Single-residue changes in a nanobody modelled against an Aquificaceae glutaredoxin domain-containing protein

Target, a glutaredoxin domain-containing protein from Aquificaceae (possibly one domain of it): MKFLLVTQEVCPRCDRAKKLLREVQREVPFEWEEVDMYEMLDTFTYLGIATTPVLLLEDEDEDYTEEHILFMGELPRKWRLKEIIESYIEKYAEPEREAV

Starting nanobody, 120 residues: QVQLQESGGGLVQAGGSLRLSCAASGRTSSIFGMAWFRQTPGKEREFVAAINDITDEPLYADSVKGRLTISRGNAKNTVSLQMNVLKPDDTAVYYCAASTSIRLLSPKYWGQGTQVTVSS

Co-folded model of the target and the binder:
């Protein structure tokens, strides 16, 4: 499980989001990667995204849908962002004992 | 291992309102989100609305935006579908569904369905 922060170069909200993710990462063990918006232009066009930053859940097949979007624009305050990331960790840490 | 029970269906006149509810029981800790689908005879089930269990963000089909609202119920593991300004075209069996992955439009568990009939 890995998050993607999609950013662009001149973007104060992106700079705040990077700082916030680094702060949360010191307290919670999760992985994230910064991705330039130009590397995801087709995905942004398909999903109708017109802003940065965007926090996504990484899809290993690159089959992105609206469901992969956690936040667009300003990320929430640290306590809320931490809570949401912890919930994703917990959901993904539970083994799929019901492989059907 | 997850059981879903819908309630609140019935007959209503066009322009009226109806509220559907769904309660999940069993192994609910594995649920990422819950959704509503609907089906008319001879057609495939169509997505109506979903809600992400972690972020509380809703998703809606374009055909229902502004008229139908998905929300969390008061009880844990419960979702509701508020249906306003109902049209005869909204007549269908409404199914509650639950996903065990982020893909809320590809649910794993389904309820038995509840009939909604909208008369002219």
């Amino acid at each position: 499980m890995k998050f993607l922060l999609v950013t662009q170069e001149v973007c104060p909200r992106c700079d705040r989001a990077k700082k916030l993710l680094r702060e949360v990462q010191r307290e919670v063990p999760f992985e994230w990667e910064e991705v330039d918006m130009y590397e995801m232009l087709d995905t942004f066009t398909y999903l109708g995204i017109a802003t940065t930053p965007v926090l996504l859940l990484e899809d290993e097949d690159e089959d992105y849908t609206e469901e992969h979007i956690l936040f667009m624009g300003e990320l929430p305050r640290k306590w809320r962002l931490k809570e949401i990331i912890e919930s994703y960790i917990e959901k993904y840490a539970e083994p799929e004992r019901e492989a059907v | 291992q997850v059981q879903l029970q819908e309630s609140g269906g019935g007959l209503v006149q066009a322009g009226g309102s109806l509220r559907l509810s769904c309660a999940a029981s069993g192994r609910t800790s594995s649920i990422f989100g819950m959704a509503w689908f609907r089906q008319t005879p001879g057609k495939e089930r169509e997505f109506v609305a979903a809600i992400n269990d972690i972020t509380d963000e809703p998703l809606y089909a374009d055909s229902v935006k502004g008229r139908l609202t998905i929300s969390r119920g008061n009880a844990k593991n419960t979702v509701s579908l508020q249906m306003n300004v109902l049209k005869p075209d909204d007549t269908a069996v409404y199914y509650c569904a639950a996903s065990t992955s982020i893909r809320l439009l590809s649910p794993k568990y389904w309820g038995q369905g509840t009939q909604v009939t909208v008369s002219s």

The site has two neighbouring parts. One is a helical face presenting target I84, S87, Y88, K91 and Y92, which the nanobody meets with CDR1 and CDR2. The other is an acidic stretch including target D59, D63, E66 and E67, met mainly by CDR3, with target L57 on a strand nearby. Residues are numbered sequentially along each chain, not by an antibody scheme.

Every structure and every statement about binding here comes from computation, not measurement. Each candidate carries one change to the nanobody and is compared with the incumbent, the best design so far, which is initially the starting sequence.

The first candidate, T100V, replaces a CDR3 threonine that only grazes target E96. The change is predicted to weaken binding, and the model cannot place the variant reliably. Valine has nearly the shape of threonine but lacks its hydroxyl, so polarity may matter here, although so faint a contact explains little.

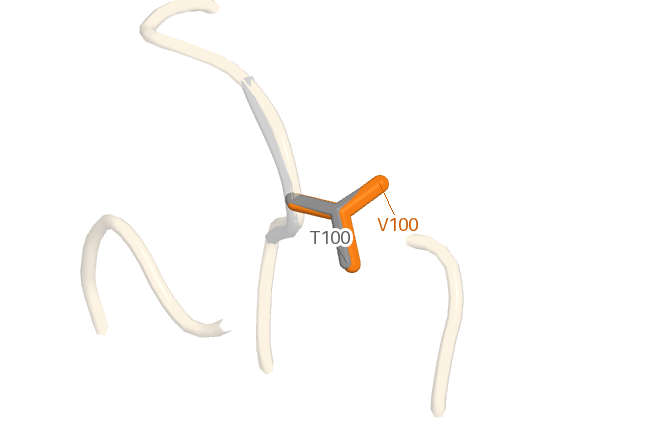
T100V laid onto the incumbent's pose, with the old side chain gray and the new one orange; target residues, blue in close-ups, are too distant to be drawn here. Each close-up shows one of several predicted models, with close polar atoms joined by dashes; the discussion ignores those that don't recur across predictions.

R103G removes a CDR3 arginine side chain that forms salt bridges with target D59 and D63 and a hydrogen bond to the D63 backbone. This candidate ranks lower and has no dependable binding geometry. Glycine offers nothing to the aspartates and may also loosen the loop.

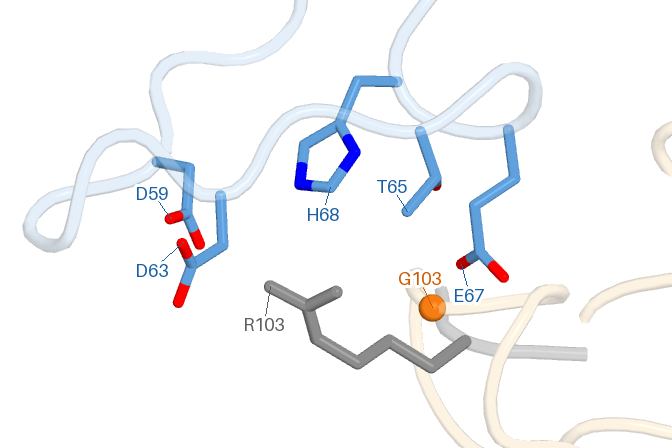
R103G with target D59, D63, T65, E67 and H68.

T100S returns to the threonine at the fringe of target E96. The change is predicted to be neutral and is not retained. Serine makes no persistent target contact; elsewhere, nanobody N52 loses its hydrogen bond to target Y88, and nanobody L59 its contact with target E66. Taken with the valine result, this suggests that the hydroxyl at position 100 matters more than the methyl group.

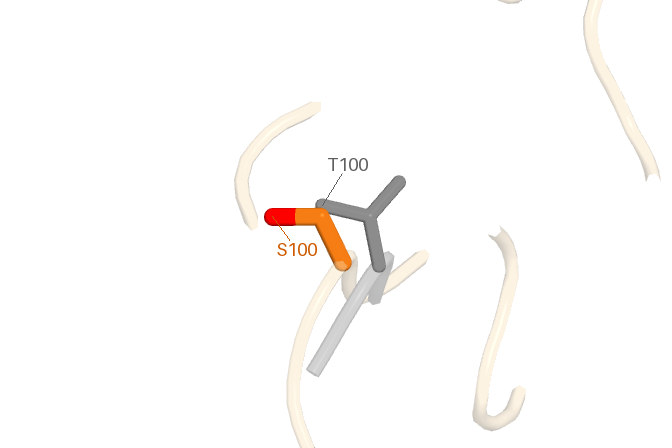
T100S, with no target residue near enough to be drawn.

Y109H alters a CDR3 tyrosine that has no lasting contact with the target. The candidate scores about level with the incumbent, which stays in place. Histidine does not engage the target either, so the exchange of one ring for another probably leaves the interface much as it was.

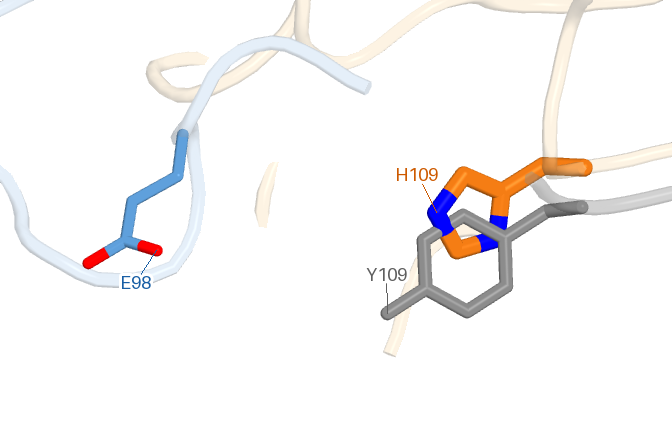
Y109H with target E98.

In CDR2, I54E replaces an isoleucine that rests against target I84, S87, Y88 and K91. The change is expected to reduce affinity, and the variant's position on the target is uncertain. Although K91 might seem a partner for glutamate, much of this helical patch is nonpolar, and burying a carboxylate against it is likely to be costly.

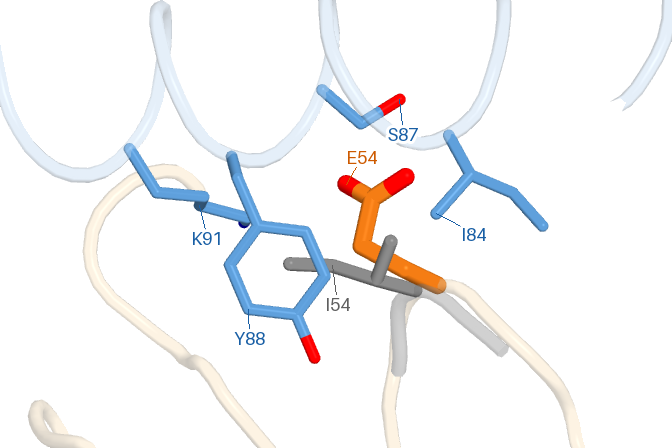
I54E laid onto the incumbent's pose, with target I84, S87, Y88 and K91.

L59A shortens a CDR2 leucine lying against target E66 and E67. It scores below the incumbent, without a well-defined complex. Glutamate side chains have nonpolar stems that leucine can cover, and alanine is probably too short to do so.

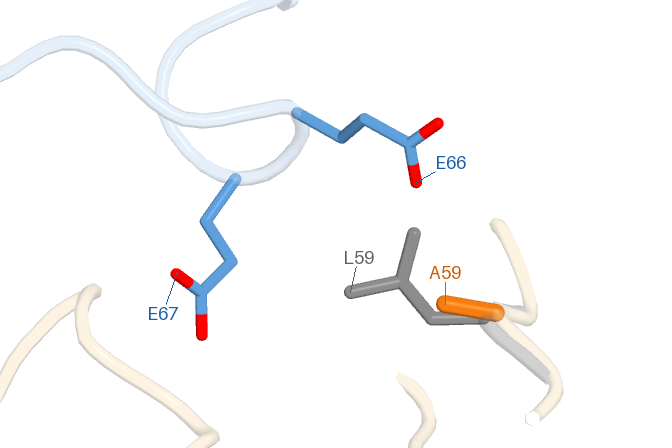
L59A laid onto the incumbent's pose, with target E66 and E67.

G33S adds a small side chain in CDR1, at a glycine with no regular target contact. The change is predicted to be deleterious, and no trustworthy arrangement of the two proteins emerges. The contacts do not account for this; glycine may permit a backbone shape or close internal fit that serine disturbs.

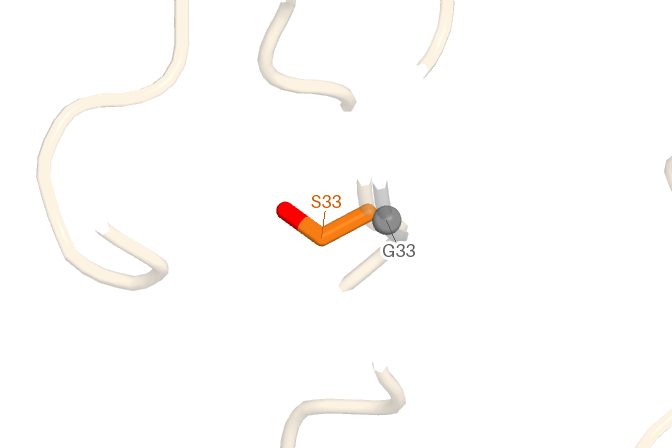
G33S laid onto the incumbent's pose, with no target residue near enough to be drawn.

I102K puts a lysine in place of the CDR3 isoleucine that sits against target L57 and E67. Binding is predicted to weaken, and the model fails to settle on a pose. The acidic surroundings might appear to invite a positive charge, but this particular spot probably needs a nonpolar partner for target L57.

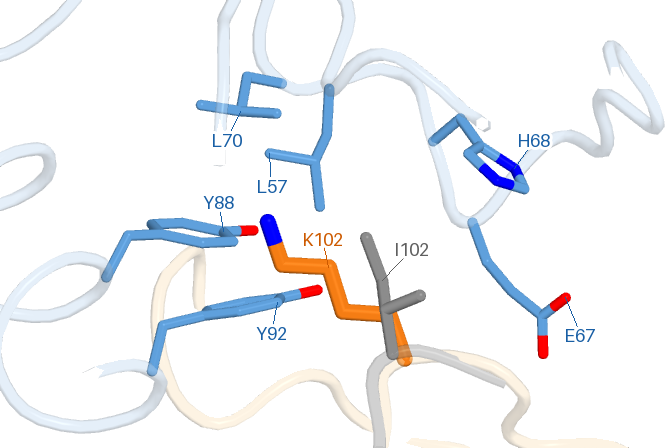
I102K laid onto the incumbent's pose, with target L57, E67, H68, L70, Y88 and Y92.

I54F substitutes an aromatic ring for the isoleucine on target I84, S87, Y88 and K91. The candidate ranks lower and cannot be positioned with confidence. Since both glutamate and phenylalanine fare worse, nonpolar character alone seems insufficient, and the helical patch probably also selects for the compact, branched shape of isoleucine.

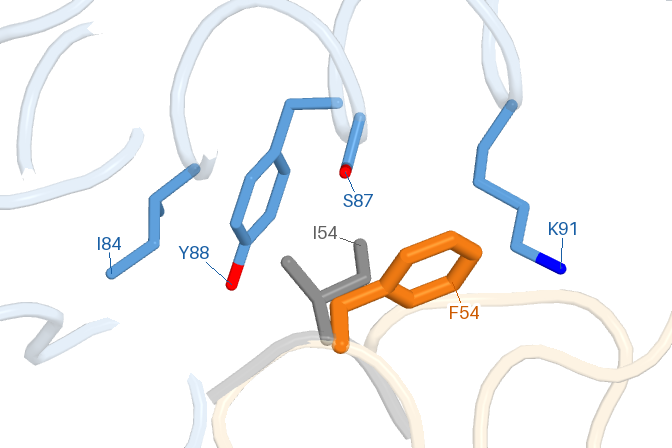
I54F laid onto the incumbent's pose, with target I84, S87, Y88 and K91.

F32Y adds a hydroxyl to the CDR1 phenylalanine that leans on target K91 and Y92. This is expected to reduce affinity, and the resulting pose is unreliable. One plausible reading is that the ring's tip points into a nonpolar space, where a hydroxyl would shed water without finding a hydrogen-bond partner.

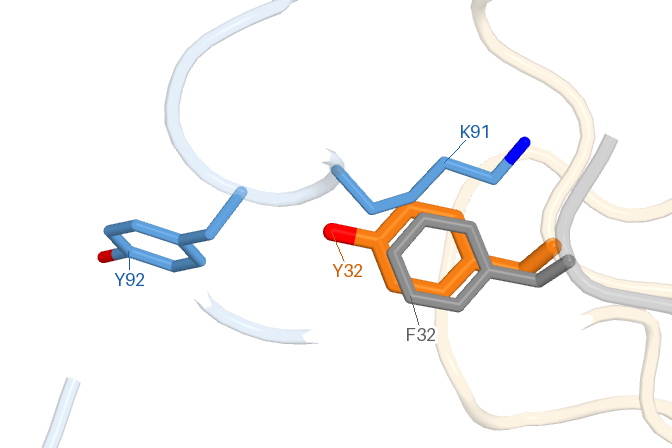
F32Y with target K91 and Y92.

L104K changes a CDR3 leucine whose backbone hydrogen-bonds to target E67. The candidate scores below the incumbent, and its placement is left unresolved. Lysine could in principle make the same backbone bond, so that contact does not explain the result. The leucine side chain may help hold the loop in position against E67.

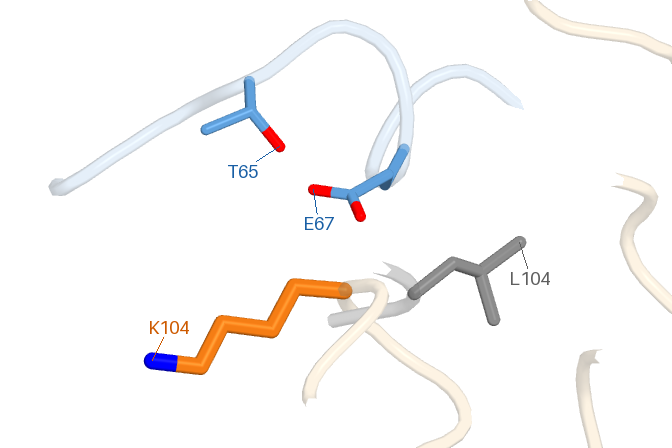
L104K laid onto the incumbent's pose, with target T65 and E67.

R27G removes a CDR1 arginine that lies close to another positive charge, target R97. The change is predicted to strengthen binding, and this candidate becomes the incumbent. Glycine has no stable target contact of its own, but nearby nanobody S29 gains a hydrogen bond to target E94. Relief of charge repulsion is the likely cause, perhaps helped by a more flexible loop.

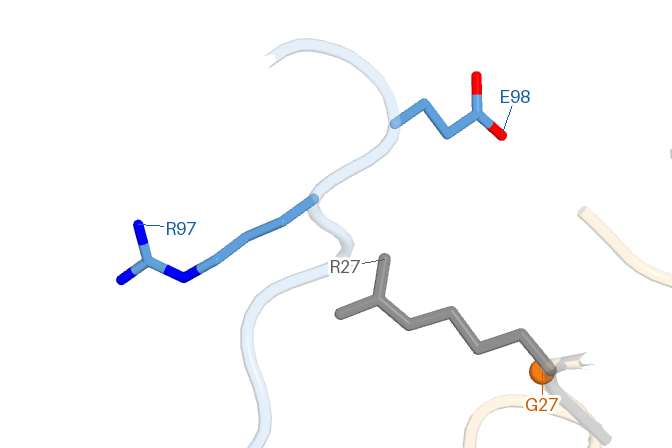
R27G with target R97 and E98.

T100V is now made on the R27G background, where the threonine lies more fully against target E96. The candidate ranks lower than the new incumbent. Valine does not maintain the contact, which fits the earlier inference that a small hydroxyl-bearing residue suits this position beside a glutamate.

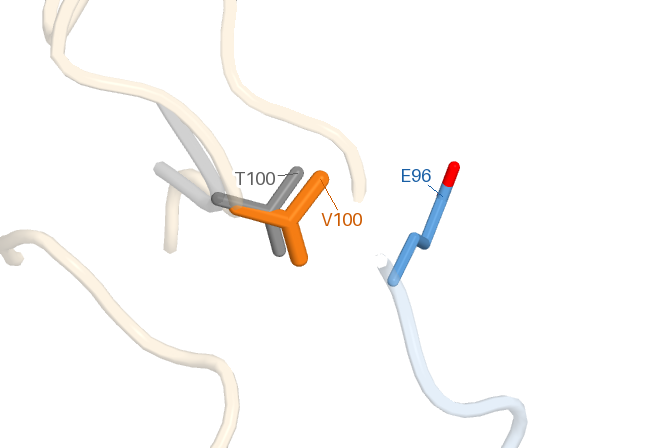
T100V on the R27G background, with target E96.

R103K keeps a positive charge where arginine pairs with target D59 and D63 and hydrogen-bonds to the D63 backbone. The candidate scores far below the incumbent and yields no credible pose. Charge alone is apparently not enough. Arginine's broad guanidinium group can donate hydrogen bonds in several directions at once, an arrangement that neither lysine nor glycine is likely to reproduce.

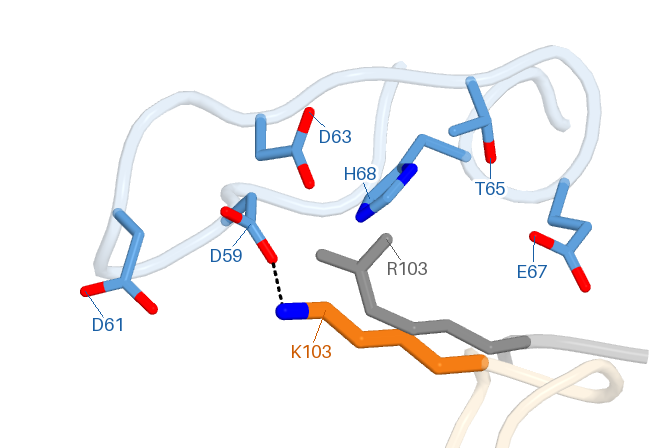
R103K with target D59, D61, D63, T65, E67 and H68.

Y109D introduces an acid at the CDR3 tyrosine that still makes no consistent target contact. The change is predicted to be deleterious. Aspartate forms no contact either, and the hydrogen bond from nanobody S29 to target E94 disappears. Because histidine was tolerated on the earlier background, the cause may be negative charge near target E96 and E98, or the absence of a ring.

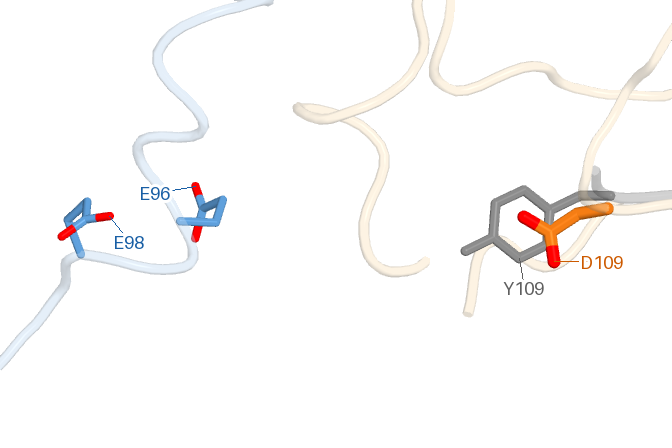
Y109D with target E96 and E98.

F32W enlarges the CDR1 ring, which in the incumbent touches target Y88, K91 and Y92. The change is expected to enhance affinity greatly, and it is carried forward with R27G. Tryptophan keeps those contacts and extends to target L57, while nanobody T55 comes to rest on target F71. The wider ring probably fills nonpolar space between the helix and the strand, where tyrosine offered only an added polar tip.

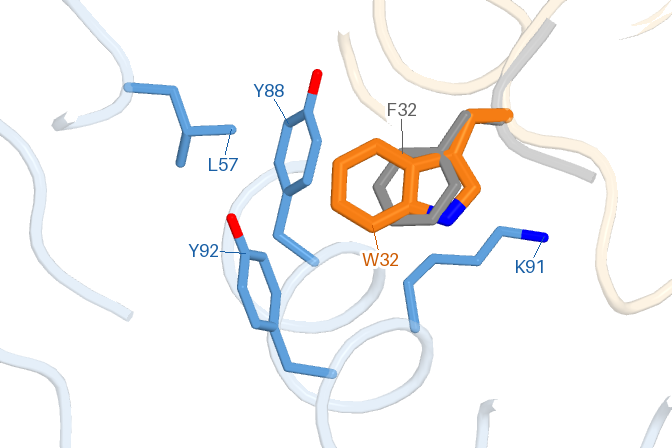
F32W with target L57, Y88, K91 and Y92.

E57N replaces a CDR2 glutamate that just brushes target L70 and F71. This candidate scores above the incumbent and takes its place. Asparagine hydrogen-bonds to the backbone of target I69 and L70, although the contact between nanobody T55 and target F71 is lost. An amide can donate hydrogen bonds to backbone carbonyls, as a carboxylate cannot, and removing a negative charge near an acidic surface may also help.

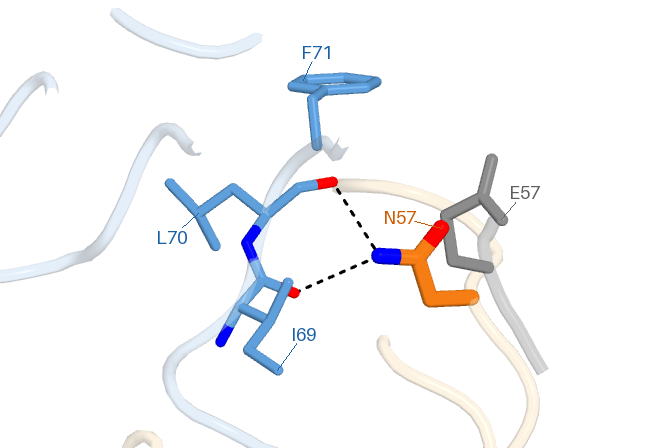
E57N with target I69, L70 and F71.

The best design overall is R27G+F32W+E57N, which ranks far higher than the starting nanobody and has a confidently predicted interface.

Its sequence: QVQLQESGGGLVQAGGSLRLSCAASGGTSSIWGMAWFRQTPGKEREFVAAINDITDNPLYADSVKGRLTISRGNAKNTVSLQMNVLKPDDTAVYYCAASTSIRLLSPKYWGQGTQVTVSS

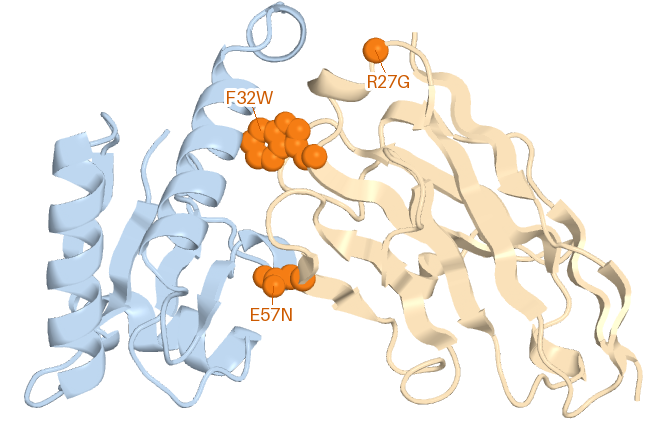
The whole final complex, with the target pale blue, the nanobody pale orange and the side chains that differ from the start as orange spheres.

On the helical side of this target, the predictions favor closely fitted nonpolar side chains. Nanobody position 32 does best with tryptophan, spanning target L57, Y88, K91 and Y92, and position 54 with isoleucine against target I84, S87, Y88 and K91. Around them in the final model, the backbones of nanobody S29 and I31 hydrogen-bond to target K91, nanobody N52 bonds to target Y88, and nanobody D56 forms a salt bridge with target R80; these supporting positions were not varied.

On the acidic side, the predictions favor arginine specifically at nanobody position 103, paired with target D59 and D63. They also favor aliphatic residues at 59, 102 and 104, which cover target E66, E67, H68 and L57, while the backbones of nanobody L104 and L105 hydrogen-bond to target E67. A neutral amide at nanobody 57 suits the backbone of target I69 and L70. At the margins, the preferred residues are glycine at 27 and 33 and threonine or serine at 100.

The predictions disfavor arginine at nanobody 27 beside target R97, acids at 54, 57 or 109, tyrosine at 32, phenylalanine at 54, alanine at 59, serine at 33 and valine at 100. They also argue against adding lysine simply because the surface is acidic: at 102, 103 and 104 alike, it is predicted to weaken binding.